How does a protein hold on to a helical surface where glutamates sit among greasy side chains? Covering the nonpolar patches is favorable, but each carboxylate stripped of water needs a new polar partner. That is the problem posed by our target, a DUF3077 domain-containing protein from Pseudomonas.

Target sequence: MKKPTPNPPEQAHSHPLFCVRPDLSTEEALSNASEILENAVVTGHEAAEHMHGLHREQLMTLVQSVEMAQILVEAALAREFPVAGSSI

Starting binder, a nanobody numbered sequentially along its chain: QVQLVESGGGLVQAGGSLRLSCAASGSSLSGYKVGWYRQAPGKQREVVATSSRYRSPVYADSVKGRFTISRDNDKNTVDLQMNNLKPEDTADYYCRAAVVGPDGTLLVYWGQGTQVTVSS

In silico complex, binder last:
């Protein structure tokens, strides 16, 4: 009998839609949210770098709100799911 | 309350490297979101790199693959290694630390900046 192939291929290209799995842990959900929020912060800064005046101020106010949410998610992760000795 | 002091800026030829360092005092950086920002003459201040506790650093598209942010909590520092520098990287570089305060507002602390000039 031939040796079976290793693990089946991962679904690396199957994420065109975002949804929440029913079995997603709180830690996984918050870690994913933090990543999404930080990417939004950086994208917002990049969008703003060629803007001026009121439109730039409005975008930066939005970016600040997103960043505050990201920081709060990270604080909740640190409080509820502390990582011994390796999180630094 | 944290105080931030940047160092390591200077004049470098295109293709060269510099390492910036941000030393923090008054508080540990371990609870802060930290990052490097820059401001070129006549331009708005822009994000370069950010680092937080639970995920890999995030970089602006213009520096990906060339710059690396690192944090050393024992030394209470955050560094920016800049490789393959280009004239477009010429700017004042600022360290930033941010945290949400007890009243739910964003508390942001900046360093004084360090100048990087990349000559062609």
């Amino acid at each position: 009998m031939k040796k079976p192939t290793p693990n089946p291929p991962e679904q690396a290209h199957s994420h065109p839609l975002f949804c929440v799995r029913p079995d997603l842990s709180t830690e996984e959900a918050l870690s994913n949210a933090s990543e999404i929020l930080e990417n939004a912060v950086v994208t917002g800064h990049e969008a703003a770098e060629h803007m001026h005046g009121l439109h730039r101020e409005q975008l930066m106010t939005l970016v600040q709100s997103v960043e505050m949410a990201q920081i709060l998610v990270e604080a909740a992760l640190a409080r509820e799911f502390p990582v011994a000795g390796s999180s630094i | 309350q944290v105080q931030l002091v940047e160092s390591g800026g200077g004049l470098v030829q295109a293709g060269g490297s510099l390492r910036l360092s941000c030393a923090a005092s008054g508080s540990s950086l371990s609870g802060y979101k930290v990052g490097w920002y820059r401001q070129a003459p006549g331009k708005q201040r822009e994000v370069v790199a950010t680092s937080s506790r639970y995920r890999s650093p995030v970089y602006a598209d213009s520096v990906k693959g060339r710059f690396t942010i690192s944090r050393d909590n024992d030394k209470n520092t955050v560094d920016l290694q800049m490789n393959n520098l280009k004239p477009e990287d010429t700017a004042d570089y600022y360290c930033r630390a941010a945290v949400v305060g007890p009243d739910g507002t964003l508390l942001v602390y900046w360093g004084q900046g360090t100048q990087v000039t990349v000559s062609s």

All structures and binding changes here are computed predictions, not measurements. Every swap is made in the binder, on the current lead, and is carried forward only when the variant takes over that role.

## Variant 1: position 53

R53→L alters a CDR2 arginine that rests against target A78 and hydrogen-bonds through its backbone to target E74. The variant is predicted to be about as effective a binder as the starting design. Leucine only grazes target E74 and S86, so the arginine seems dispensable.

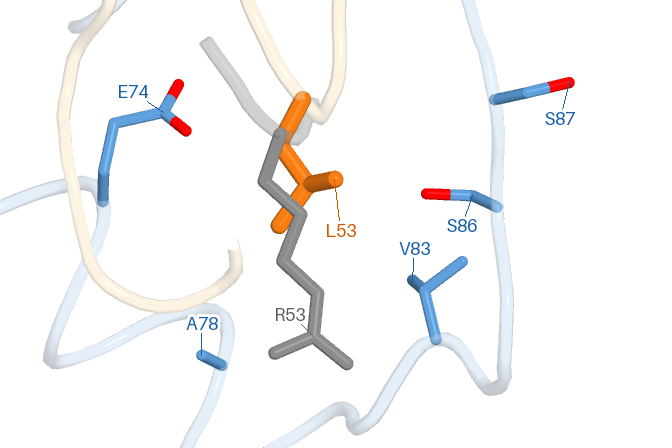
R53→L near target E74, A78 and S86, with the old side chain gray, the new one orange and target residues blue. Only one of the repeated predictions is pictured each time, with dashes for its possible hydrogen bonds; only those that persist from model to model count as bonds in the text.

## Variant 2: positions 33 and 98

K33→Y comes with A98→Y. In CDR1, K33 forms a salt bridge with target E67, hydrogen-bonds to Q70 and lies against I71, which A98 in CDR3 just brushes. This variant is expected to bind far less strongly. No reliable pose emerges; lost charge and crowding are both plausible causes.

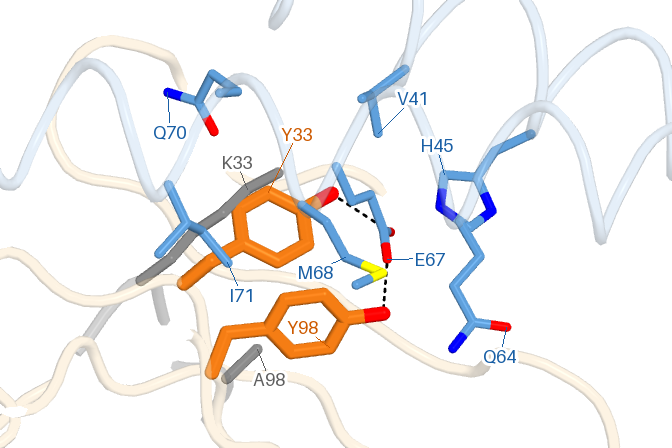
K33→Y and A98→Y near target E67, Q70 and I71.

## Variant 3: positions 98 and 100

A98→N accompanies V100→Y, which replaces a CDR3 valine nestled against target M68, I71 and L72. The sequence is predicted to bind far more loosely. Its placement is uncertain, but tyrosine may be too large for this patch, or asparagine too polar beside it.

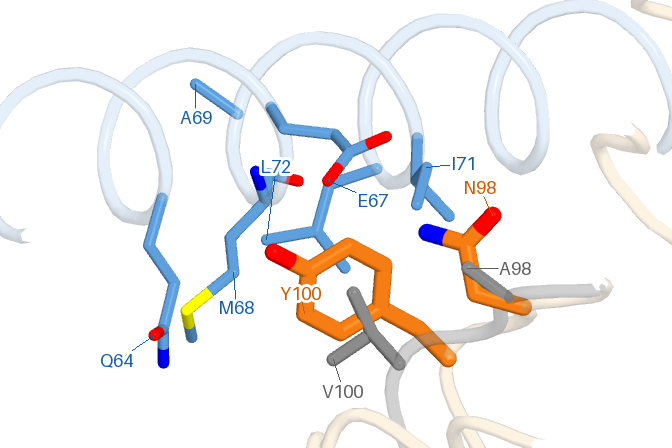
V100→Y and A98→N, laid onto the earlier pose, near target M68, I71 and L72.

## Variant 4: positions 52 and 53

S52→K and R53→A change CDR2 neighbors that each hydrogen-bond to target E74. The modelled grip is about the same. K52 lies against E74 without a salt bridge, A53 makes little contact, and some framework contacts disappear. Positive charge near an acid apparently guarantees nothing.

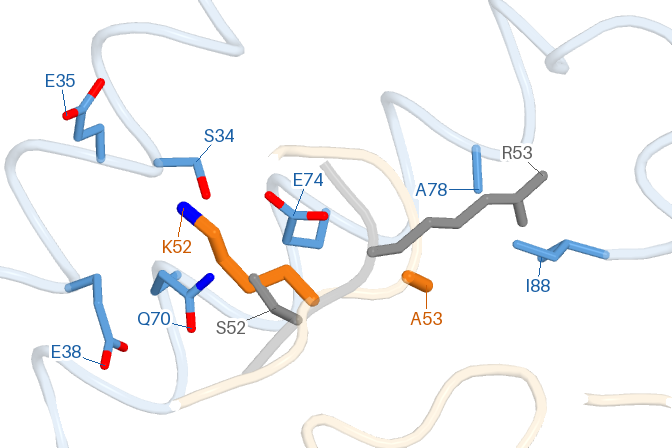
S52→K and R53→A near target E38, E74 and A78.

## Variant 5: positions 33 and 99

K33→N removes the lysine paired with target E67, while V99→H replaces a CDR3 residue skimming target I71. The result is a weaker predicted binder. N33 hydrogen-bonds to E67 and Q70, and H99 stays peripheral. A neutral amide may be a poor substitute for the salt bridge, though histidine could share the blame.

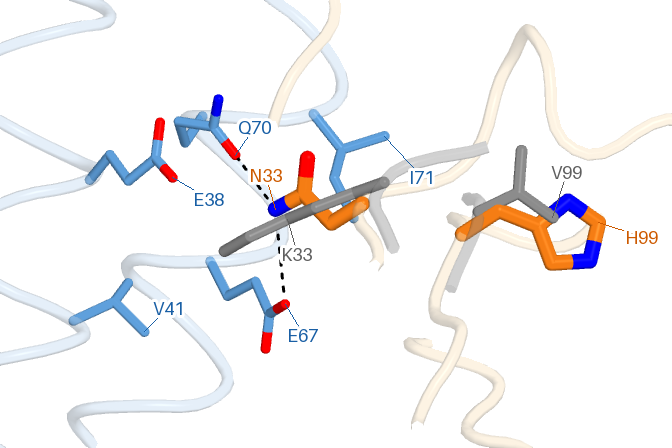
K33→N and V99→H near target E67, Q70 and I71.

## Variant 6: positions 53 and 106

R53→L, beside target E74 and A78, now joins L106→Y, at a CDR3 leucine touching target Q64 and M68. This variant is expected to bind more strongly, and becomes the current lead with both swaps. Y106 keeps those contacts and adds a hydrogen bond to target E67. Since R53→L alone changes little, tyrosine probably supplies the gain, covering surface while satisfying a carboxylate.

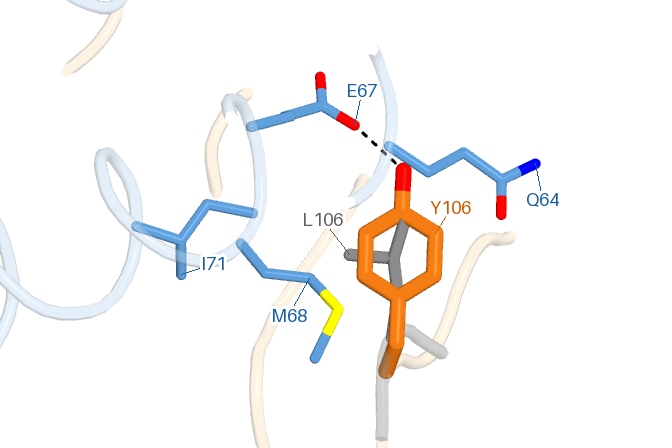
L106→Y near target Q64, E67 and M68.

## Variant 7: position 54

Y54→R replaces a CDR2 ring that contacts target E74, L77, A78 and V83 and hydrogen-bonds to the backbone of L77 and F81. The sequence is predicted to bind more tightly and becomes the current lead. Arginine preserves most of that contact and forms a salt bridge with target E27. Its long stem and charged tip likely suit a greasy patch with an acid at its edge.

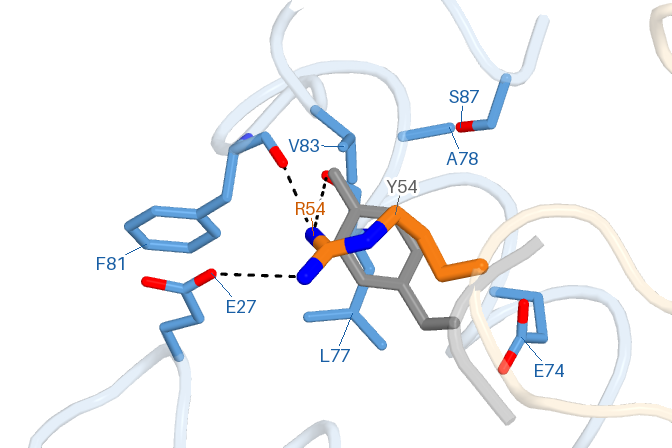
Y54→R near target E27, L77, F81 and V83.

## Variant 8: positions 30 and 52

S30→D changes a CDR1 serine grazing target I88, and S52→T one that now hydrogen-bonds to target Q70. The modelled grip is far worse. D30 finds no stable partner, T52 bonds to target E74 instead, and binder residues 53 and 55 lose their backbone bonds to E74. A disturbed CDR2 or repulsion from the acidic target could be responsible.

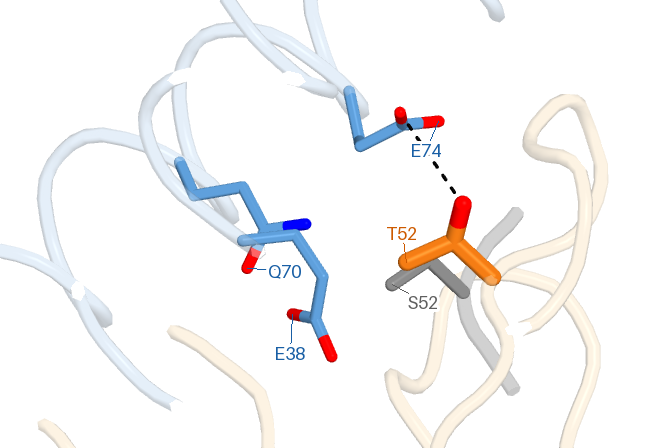
S52→T near target E38, Q70 and E74.

## Variant 9: positions 33 and 106

K33→L replaces a lysine now bridging target E38 and E67, and Y106→F removes the hydroxyl bonded to E67. This is a much weaker predicted binder. Both new side chains still lie against E67, but neither can hydrogen-bond to it. Covering a carboxylate without compensation is the likely cost.

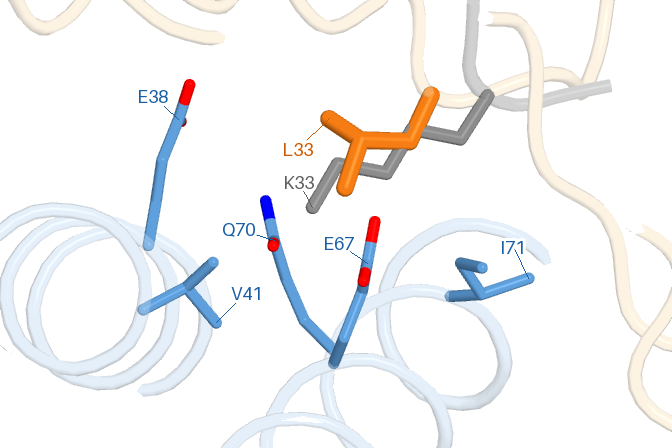
K33→L near target E38, E67 and Q70.

## Variant 10: positions 52 and 54

S52→K replaces the serine bonded to target Q70, and R54→K the arginine spanning target E27 and the L77 patch. The variant is expected to bind far less strongly. K52 makes only glancing contact. K54 keeps the salt bridge but loses the fit against target L77, A78 and V83, suggesting that charge alone is insufficient here.

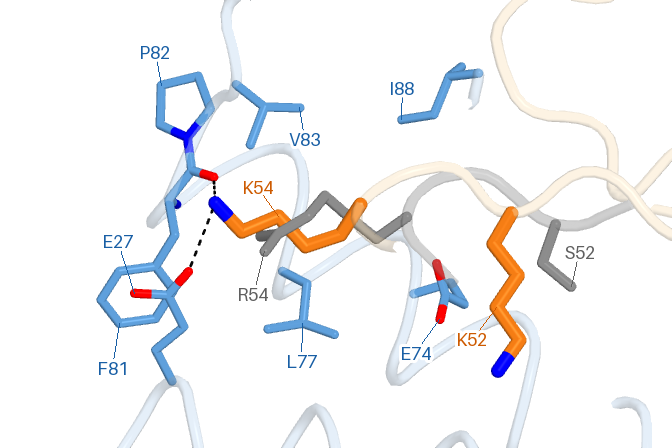
R54→K and S52→K near target E27, E74, L77 and V83.

## Variant 11: positions 33 and 106

K33→V and Y106→F both replace polar partners of target E67. The sequence is predicted to bind far more loosely. There is no dependable pose to inspect, but the result echoes variant 9, which strips the same polar groups.

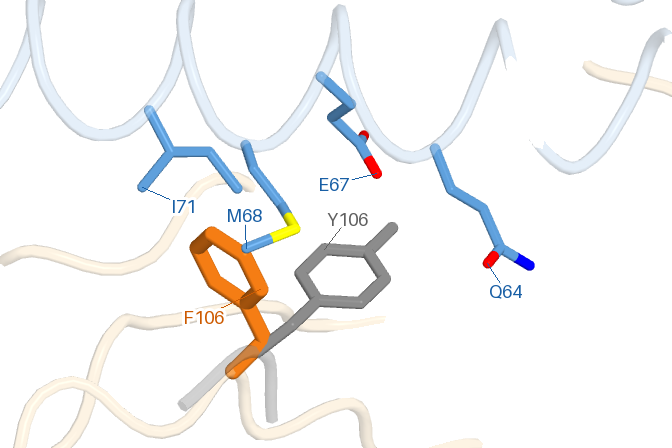
Y106→F, laid onto the earlier pose, near target Q64, E67 and M68.

## Variant 12: positions 52 and 54

S52→T alters the partner of target Q70, and R54→Y that of target E27. The modelled grip is worse. T52 again bonds to target E74, while Y54 contacts L77, F81 and V83 without a salt bridge. That fits the preference for arginine in variant 7, though threonine may contribute.

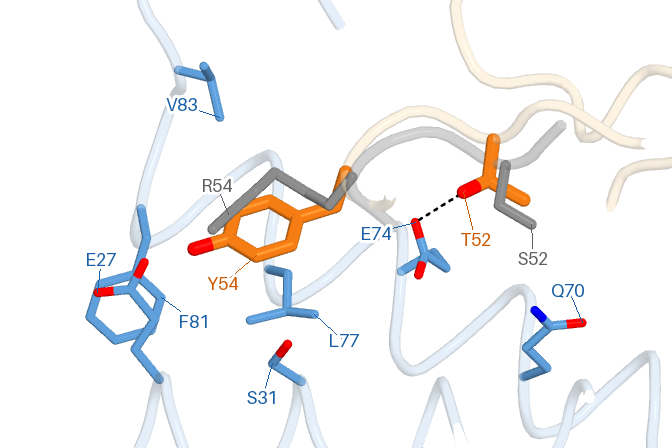
R54→Y and S52→T near target E27, E74, L77 and F81.

## Variant 13: positions 52 and 99

S52→Y enlarges the serine beside target Q70 and E74, and V99→A trims the valine skimming target I71. This is a stronger predicted binder and becomes the current lead with both swaps. Y52 lies across target E38, Q70 and E74 and hydrogen-bonds to E38, which binder T50 releases. A99 remains marginal. The broader coverage is a plausible explanation, but neither swap is tested alone.

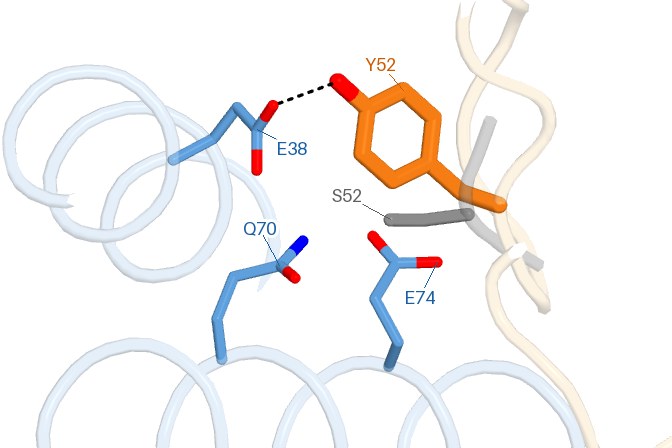
S52→Y near target E38, Q70 and E74.

## Variant 14: positions 100 and 106

V100→P and Y106→A change the CDR3 residues that share target M68. The variant is expected to bind far less strongly. Proline retains target I71 and L72, while alanine scarcely reaches Q64. Losing M68 and the tyrosine's bond to target E67 probably loosens this loop's hold.

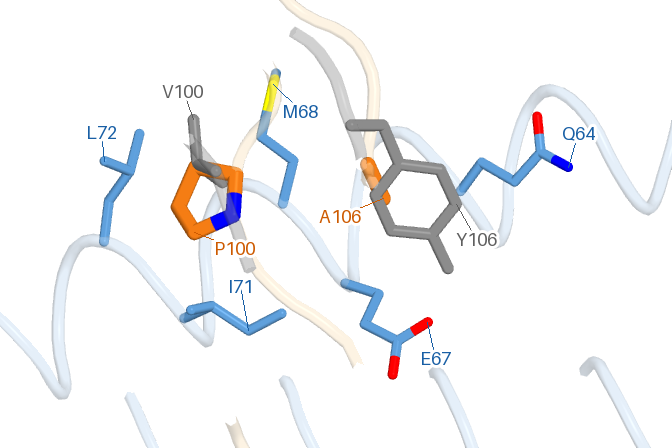
V100→P and Y106→A near target E67, M68, I71 and L72.

## Variant 15: positions 98 and 106

A98→Y enlarges an alanine brushing target E67 and I71, and Y106→H replaces the ring against target Q64, E67 and M68. The sequence is predicted to bind far more loosely. The binder adopts a different pose, with Y98 at target E38 and Q70 and H106 bonded to E67. Perhaps the former arrangement has no room for a ring at 98.

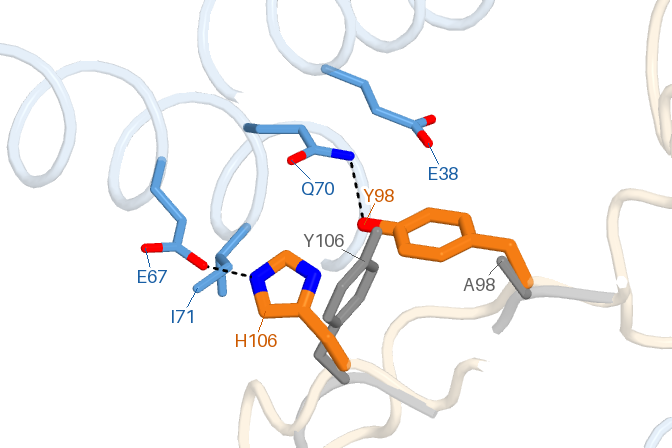
Y106→H and A98→Y near target E38, E67 and Q70, with the old binder laid onto the new pose.

## Variant 16: positions 54 and 98

R54→T shortens the side chain reaching target E27 and L77, while A98→L adds bulk beside target I71. The modelled grip is far worse. No trustworthy pose results, so lost reach and crowding remain guesses.

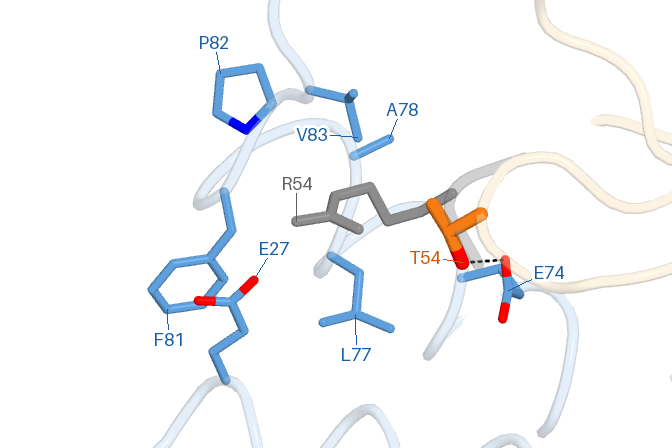
R54→T near target E27, L77 and V83.

## Variant 17: positions 54 and 106

R54→Y replaces the arginine paired with target E27, and Y106→H the tyrosine bonded to target E67. This is a much weaker predicted binder. The new residues still hydrogen-bond to those respective acids, but the salt bridge and contact with target A78 and V83 are gone. These losses may not fully explain so large a drop.

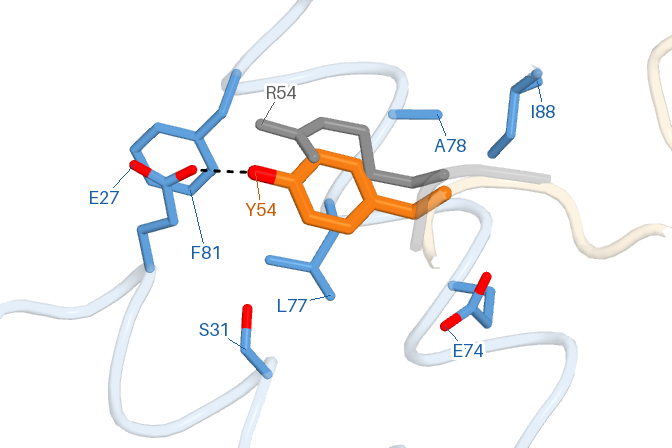
R54→Y near target E27, E74, L77 and F81.

## What this target asks of a binder

The best design is variant 13, carrying S52→Y, R53→L, Y54→R, V99→A and L106→Y. It has a confidently modelled interface and is predicted to bind far better than the starting nanobody.

Final sequence: QVQLVESGGGLVQAGGSLRLSCAASGSSLSGYKVGWYRQAPGKQREVVATSYLRRSPVYADSVKGRFTISRDNDKNTVDLQMNNLKPEDTADYYCRAAAVGPDGTYLVYWGQGTQVTVSS

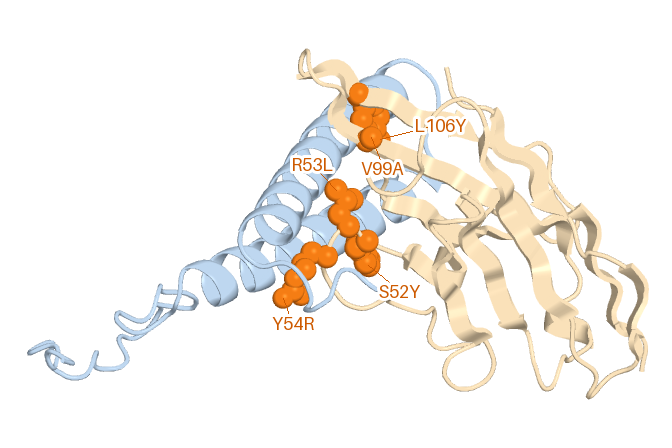
The final complex, with the target pale blue, the binder pale orange and side chains that differ from the start as orange spheres.

The predictions favor side chains that cover surface while giving a glutamate a polar partner. On the binder, that means arginine at 54, spanning target E27 and the L77, A78 and V83 patch, and tyrosines at 52 and 106, bonding to target E38 and E67 respectively. Binder K33 bridges those same acids, supported at E67 by binder R96. A compact nonpolar residue, V100, suits target M68, I71 and L72. The CDR2 backbone holds target E74, while the side chain at 53 seems tolerant.

The predictions disfavor removing the charge at 33, replacing the tyrosine at 106, shortening the arginine at 54, putting threonine at 52 and enlarging the alanine at 98. These warnings come from paired swaps, so each residue's share of the cost remains an inference.